# Side-chain swaps in a minibinder against a cupin protein

The target is a cupin type-2 domain-containing protein from a marine metagenome, possibly one domain of it. The site spans its N-terminal loops and short helix, several strands and a loop near the C-terminus.

Target sequence: MAEYDVNEILKNDGFDDIDLGSGQSIEFSKLDDLIEAKSNKDSWAKRIIDTSNSGFFQIATYVSQKKGGSNRKHYHPDTDEWWVVLKGTVEFEIGDNGKRHIAEPGDIVFCKKGICHKITTVSDDPAVRLSIAVDNQETITV

Starting 78-residue binder: SAEKERIVKMFREFFEQAPEASAELTESPGGDLFTVVLRFSNGTVMRIPNVTLNQLRRLLWKVATRLGADDELDPDDI

Co-folded model of the target and the binder:
Amino acid sequence: MAEYDVNEILKNDGFDDIDLGSGQSIEFSKLDDLIEAKSNKDSWAKRIIDTSNSGFFQIATYVSQKKGGSNRKHYHPDTDEWWVVLKGTVEFEIGDNGKRHIAEPGDIVFCKKGICHKITTVSDDPAVRLSIAVDNQETITV
Amino acid sequence: SAEKERIVKMFREFFEQAPEASAELTESPGGDLFTVVLRFSNGTVMRIPNVTLNQLRRLLWKVATRLGADDELDPDDI
């Protein structure tokens, strides 16, 4: 049984020499495939790019099916994060004083490292957003 | 803690449903570290000691993504 250092495994290339099965291709992704649910969940995420297939960024789609669906308020001490809304209408609460931004498809939202945020679906239709950050974020829930 | 219980539950539930992988999760006596043993259907076995709670969350996401199964996880934990 091989022993591994978790710090090395979590590095950008930490899985490069480990055969876990077929790797995933990232050259092209259709939105409908990225948002297709395999279960009856109210929300889910699909990572497209992260350190398992790229050296720097995580890029993921988030789907939130229900009006009022929301993540927990949190922040990332060392990483900035961007979002692009792809479908639906999404409220981004940014900062401790809770400035709120209502974002529609095509809108871009940014949160600086260390700043709390909470993201809520406000449309009746499902919301989809693209999340972009440097990978291996630390997440602190408040 | 409630956060620890939530993350451990999510970790265990993911691997209970995974067809291509399994995991054993053992806590240190102080409850602050984990040892993770991952077993994959191709025969690969990984023993990963001294894993903190935050590292356990990150490890779970990294494995799930590599297996194409990250949509089985709670997005609140990204």

Every complex here is modelled and every outcome predicted, not measured. Each step alters the working design, the best binder so far, and swaps carry forward only where stated.

## Step 1

Q: Does Thr44→Lys/Val45→Ile reduce the binder's affinity?

A: No, predicted affinity rises greatly. Binder Thr44 only grazes the target, whereas lysine packs against target Tyr4, Asp17 and Ile18 and pairs its positive charge with Asp17. Isoleucine, like valine, meets target Met1. Either swap could be responsible, and both enter the working design.

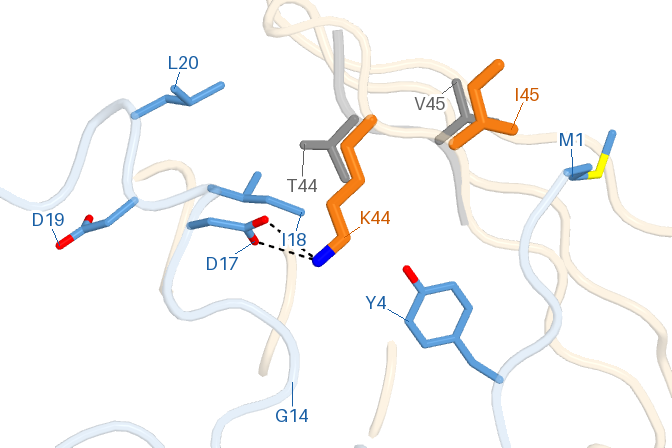
Thr44→Lys/Val45→Ile, with old side chains gray, new ones orange, and target residues including Met1, Tyr4 and Asp17 blue. In every panel, a dashed line is a polar contact in that particular model; some don't hold up in repeat predictions, and the text doesn't count them.

## Step 2

Q: How does Phe40→Gly/Asp71→Tyr rate as a modification?

A: Harmful, the prediction says. Glycine removes a ring that rests on target Phe15 and Ile18, probably leaving them less covered. Tyrosine finds no lasting partner, whereas aspartate touches target Trp44 and hydrogen-bonds to the Lys38 backbone.

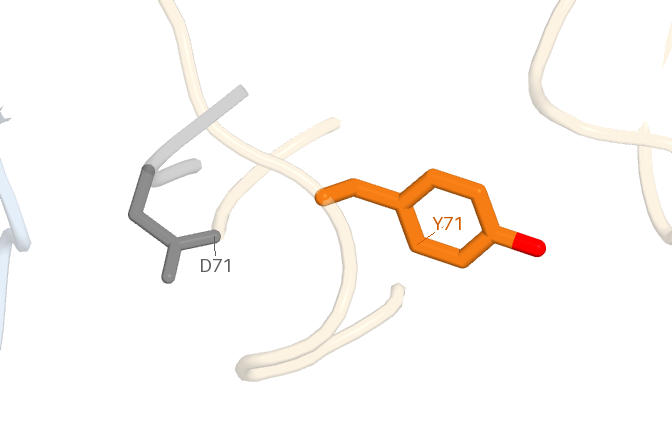
Asp71→Tyr, with the old binder overlaid on the new pose and no target residue near enough to draw.

## Step 3

Q: With Leu67→Thr/Asp76→Glu, does the binder become less sticky?

A: No, it is predicted to be about equally sticky. Threonine still touches target Leu20, and glutamate preserves the salt bridge to target Arg72, which may explain the tolerance.

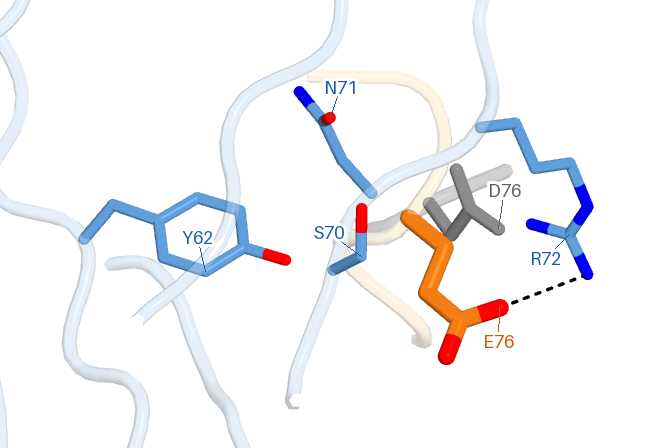
Asp76→Glu beside target Tyr62, Ser70, Asn71 and Arg72.

## Step 4

Q: Does Leu67→Lys reduce affinity for the target?

A: Yes, it sharply reduces computed affinity. Packing against target Leu20 gives way to a backbone hydrogen bond, and binder Arg66 loses its salt bridge to target Asp13. A charge probably suits this greasy neighbour less than leucine or threonine does.

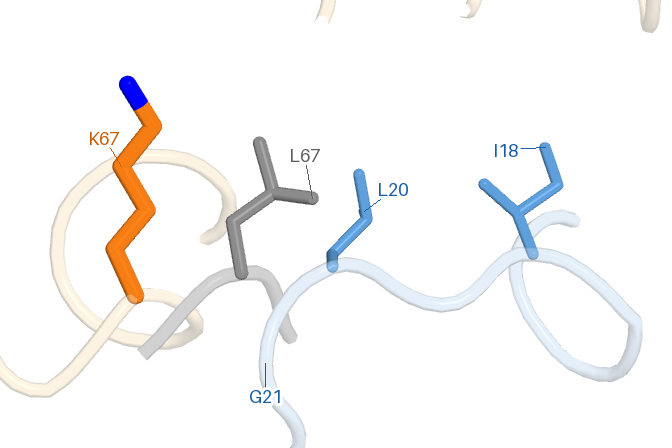
Leu67→Lys beside target Ile18, Leu20 and Gly21.

## Step 5

Q: Would Gly68→Tyr/Asp71→Gln help or hurt the interaction?

A: Hurt, and badly, in the model. Both original residues hydrogen-bond with target Lys38. Tyrosine makes no stable contact, and glutamine only brushes target Ala45. The binder's loop may also need glycine's flexibility.

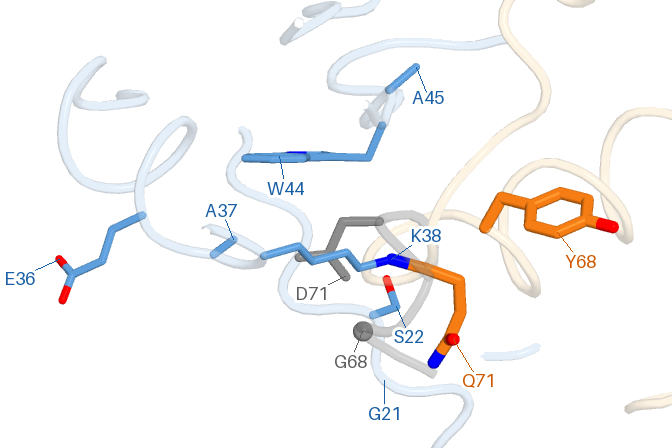
Gly68→Tyr/Asp71→Gln near target Lys38, Trp44 and Ala45.

## Step 6

Q: Relative to the working design, would Met46→Ile/Arg57→His raise or lower binding?

A: It is expected to lower it. Flexible methionine reaches target Tyr4, Ile9 and Phe15, while branched isoleucine keeps only Tyr4. Histidine drops arginine's hydrogen bond to the backbone of target Thr139. Either loss could matter.

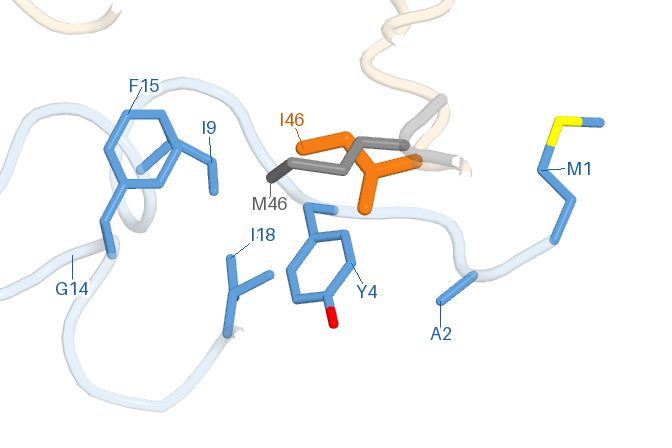
Met46→Ile near target Tyr4, Ile9 and Phe15.

## Step 7

Q: Does Ile45→Thr/Trp61→Tyr reduce the binder's affinity?

A: Yes, predicted affinity decreases. Threonine still meets target Met1 but offers less nonpolar surface. Tryptophan lies against target Arg47, Gln58 and Ala60, and the smaller tyrosine holds none of these steadily, so ring size may count.

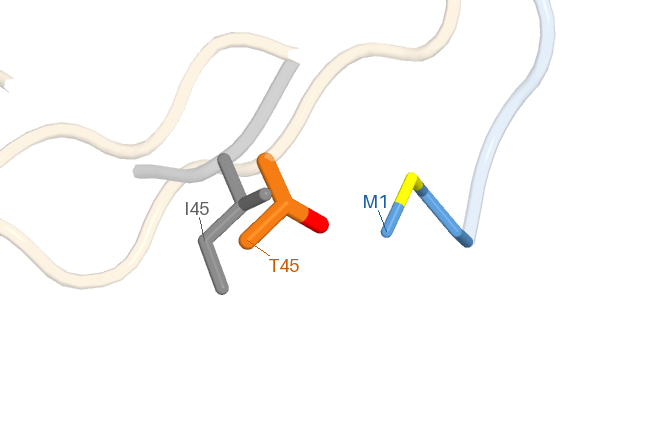
Ile45→Thr beside target Met1.

## Step 8

Q: How does Asp74→Asn/Pro75→Asn rate for binding?

A: Very harmful, by prediction. Binder position 74 hardly reaches target Lys41 either way. Proline sits against target Ser43, Trp44 and Tyr62, while its replacement only skims Ala45 and Tyr62. Losing that rigid ring is the likelier cause, though it is not tested alone.

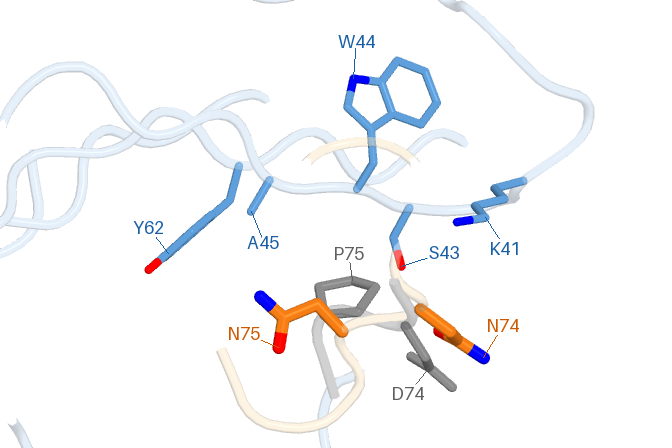
Asp74→Asn/Pro75→Asn near target Lys41, Ser43, Trp44 and Tyr62.

## Step 9

Q: With Lys44→Arg/Ile45→Val, does the binder become less sticky?

A: Yes, far less sticky in the model. Arginine keeps the salt bridge to target Asp17 and adds hydrogen bonds to Tyr4 and the Gly14 backbone, while valine still meets target Met1. These contacts do not explain the drop, though the starting design shares this valine, hinting that isoleucine's extra bulk matters.

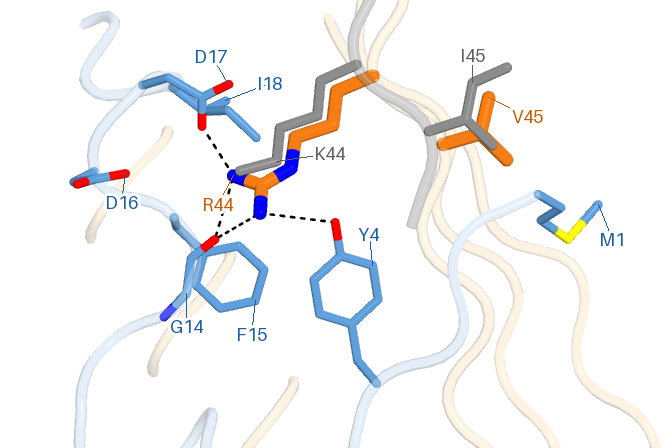
Lys44→Arg/Ile45→Val near target Met1, Tyr4, Gly14 and Asp17.

## Step 10

Q: Does Pro49→Ala/Asn54→Trp reduce affinity for the target?

A: Yes, it reduces predicted affinity. Alanine gives up proline's contact with target Glu3. Tryptophan covers target Gln137 and Glu138 but lacks asparagine's hydrogen bond to the Thr139 backbone. The added bulk apparently fails to repay these losses.

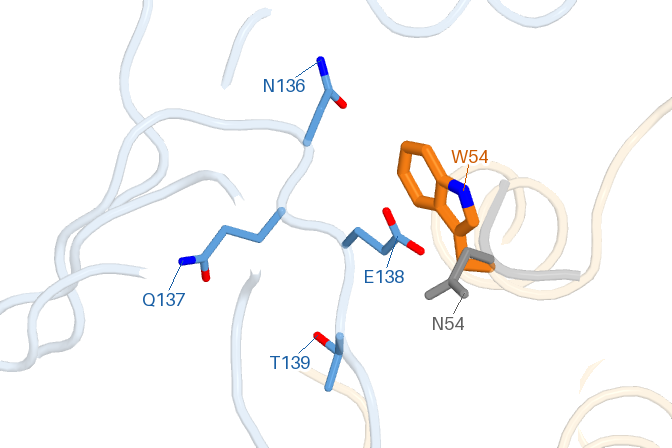
Asn54→Trp beside target Asn136, Gln137, Glu138 and Thr139.

## Step 11

Q: Would Leu73→Met help or hurt the interaction?

A: It is predicted to hurt greatly. In this binder loop, both residues merely graze target Lys41, methionine also brushing Trp44, so local contacts explain little. Binder Asn54 loses its hydrogen bond to target Thr139, suggesting an indirect effect.

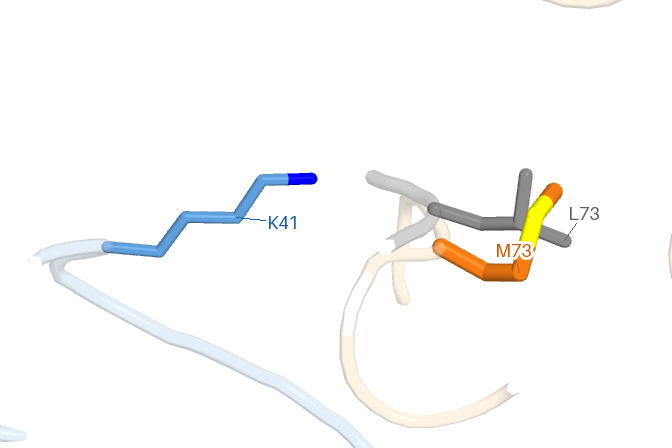
Leu73→Met beside target Lys41.

## Step 12

Q: Would Leu67→Phe/Ile78→Tyr raise or lower binding relative to the working design?

A: Lower it steeply, the prediction says. Phenylalanine keeps contact with target Leu20. Unlike the unengaged isoleucine, tyrosine settles against target Ala45, Arg47, Ala60, Tyr62 and Ser131. However, binder Asn54, Asp70 and Pro75 lose contacts with target Thr139, Lys46 and Ser43 respectively. Accommodating the rings may disturb the existing fit.

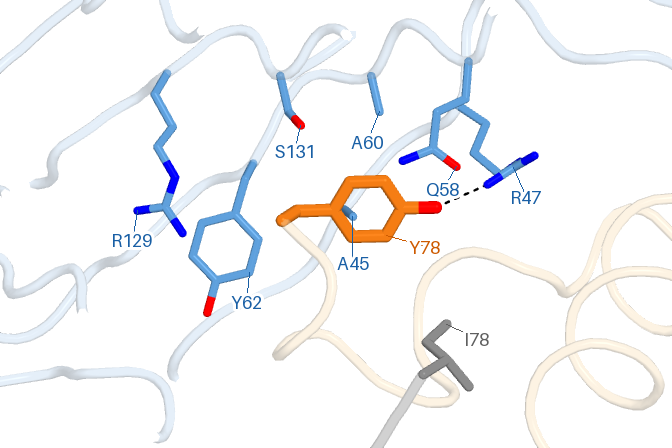
Ile78→Tyr near target Ala45, Arg47 and Tyr62, with the old binder overlaid on the new pose.

## Step 13

Q: Does Arg57→Val reduce the binder's affinity?

A: Yes, computed affinity falls sharply. The hydrogen bond to the target's Thr139 backbone disappears, and binder helix neighbours Asn54, Arg58 and Trp61 lose packing. Histidine also loses that bond in step 6 with a milder result, so valine's low helix propensity may add to the cost.

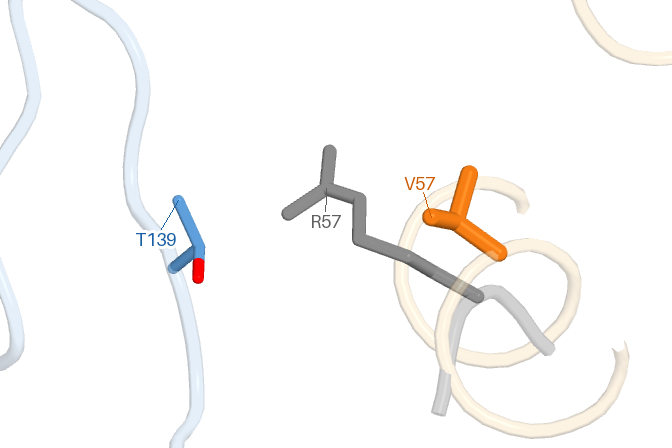
Arg57→Val beside target Thr139.

## Step 14

Q: How does Arg66→Tyr/Leu67→Phe rate as a modification?

A: Very harmful, in the model. Arginine forms a salt bridge with target Asp13 and hydrogen-bonds to the Phe15 and Asp16 backbones. Tyrosine trades these for packing on target Ile18 and Leu20 and a bond to the Ile18 backbone, probably a poor exchange beside an acidic loop. Phenylalanine still meets target Leu20 but, being shared with step 12, could also contribute.

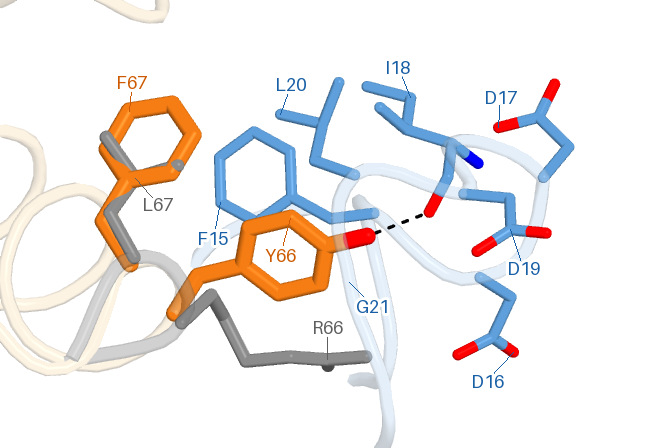
Arg66→Tyr/Leu67→Phe near target Phe15, Asp16, Ile18 and Leu20.

## Step 15

Q: With Leu59→Ala, does the binder become less sticky?

A: Yes, it is predicted to be much less sticky. Leucine reaches from the binder's second helix to target Phe15, whereas alanine scarcely reaches target Leu10. Binder Lys62 also leaves Phe15, suggesting an underfilled hydrophobic patch.

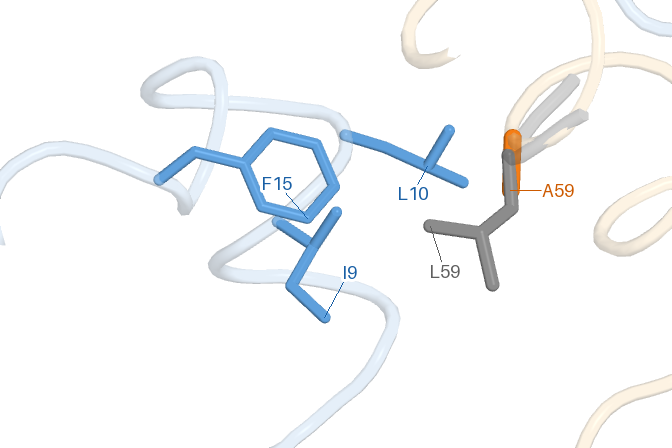
Leu59→Ala beside target Ile9, Leu10 and Phe15.

## Step 16

Q: Does Lys44→Tyr reduce affinity for the target?

A: Yes, it greatly reduces modelled affinity. Tyrosine retains target Ile18 but loses Tyr4 and the Asp17 salt bridge. This lone swap shows that lysine matters, plausibly through its charge, although step 9 suggests the salt bridge is not sufficient by itself.

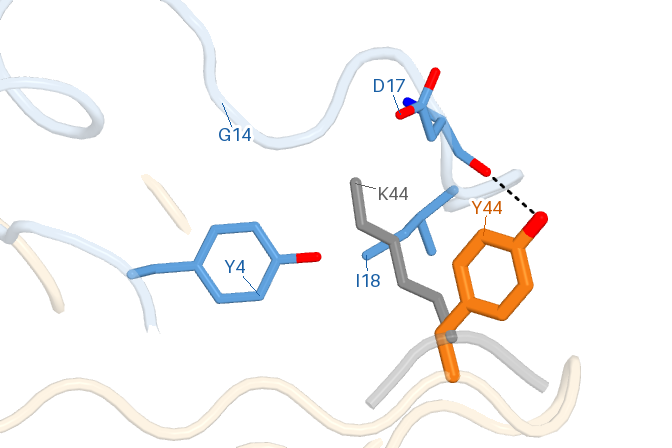
Lys44→Tyr beside target Tyr4, Gly14, Asp17 and Ile18.

## Step 17

Q: Would Lys62→Arg help or hurt the interaction?

A: Neither, really, as predicted binding stays about level. Both residues touch target Leu10 and Phe15 and form salt bridges with Asp50 and Asp135. Arginine's extra hydrogen bonds to the target backbone seem to add little.

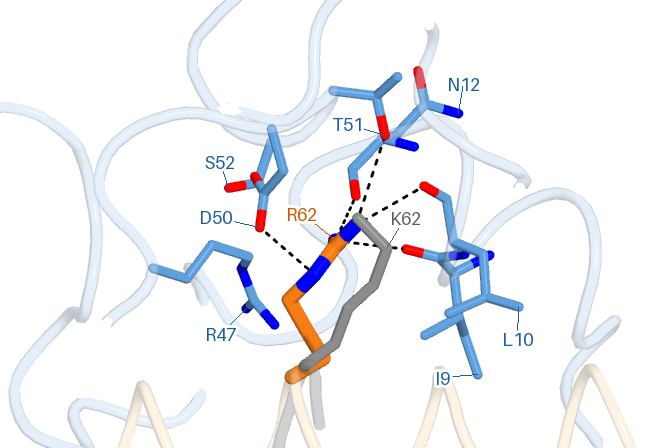
Lys62→Arg near target Leu10, Asn12, Asp50 and Thr51.

## Step 18

Q: Relative to the working design, would Arg58→Gln raise or lower binding?

A: It is expected to raise it. Glutamine keeps the packing against target Leu10 and Asn136, while the hydrogen bond moves from the Asn136 backbone to that of Gln137. Binder Leu59 gains target Val6, Ile9 and Leu10, although binder Ile48 loses Ile9. The shorter, neutral side chain may let the helix seat more closely. The swap joins the working design.

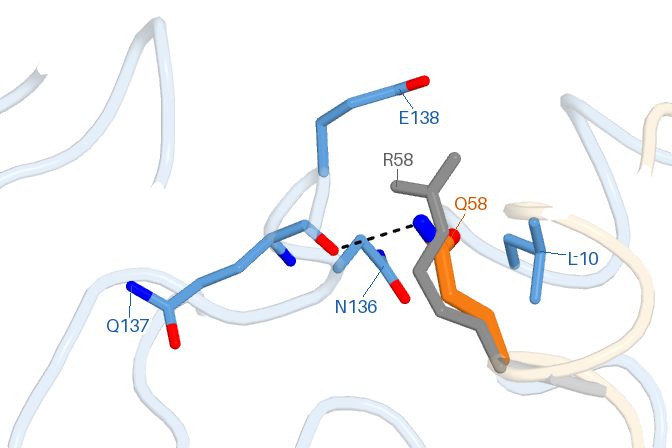
Arg58→Gln beside target Leu10, Asn136, Gln137 and Glu138.

## The resulting design

The best design overall carries Thr44→Lys/Val45→Ile/Arg58→Gln. It is predicted to bind far better than the start, and its interface is modelled with confidence.

Final sequence: SAEKERIVKMFREFFEQAPEASAELTESPGGDLFTVVLRFSNGKIMRIPNVTLNQLRQLLWKVATRLGADDELDPDDI

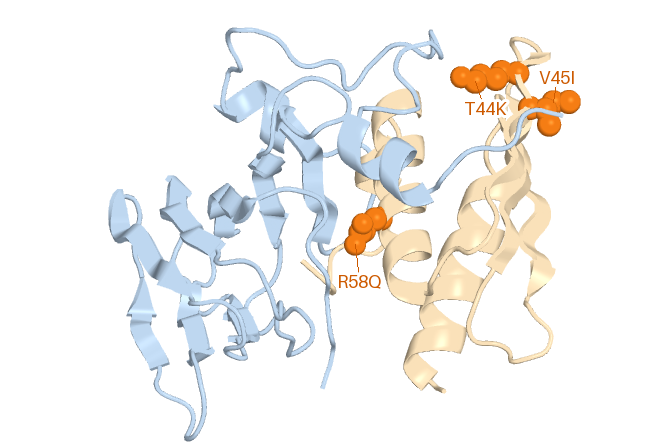
The final complex, with the target pale blue, the binder pale orange and the changed side chains as orange spheres.

## What this target wants

The predictions favor nonpolar cover for the target's N-terminal region: binder Phe40, Met46 and Leu59 around target Phe15, binder Ile45 on target Met1, and binder Leu67 on target Leu20. Binder Trp61 and Pro75 supply rings against the target's strands. Several of these are tested only in pairs, so their individual roles remain inferred.

Around that packing, the predictions favor positive side chains at binder positions 44, 62 and 66, facing target Asp17, Asp135 and Asp13. They also favor binder Asn54, Arg57 and Gln58, which hydrogen-bond to the backbone of the target's C-terminal loop.

On the binder, they argue against shrinking Leu59, placing lysine at 67, tyrosine at 44 or valine at 57, and reshaping the loop from Gly68 to Pro75. Every step that introduces a phenylalanine, tyrosine or tryptophan lowers predicted binding, even when the new ring gains contacts.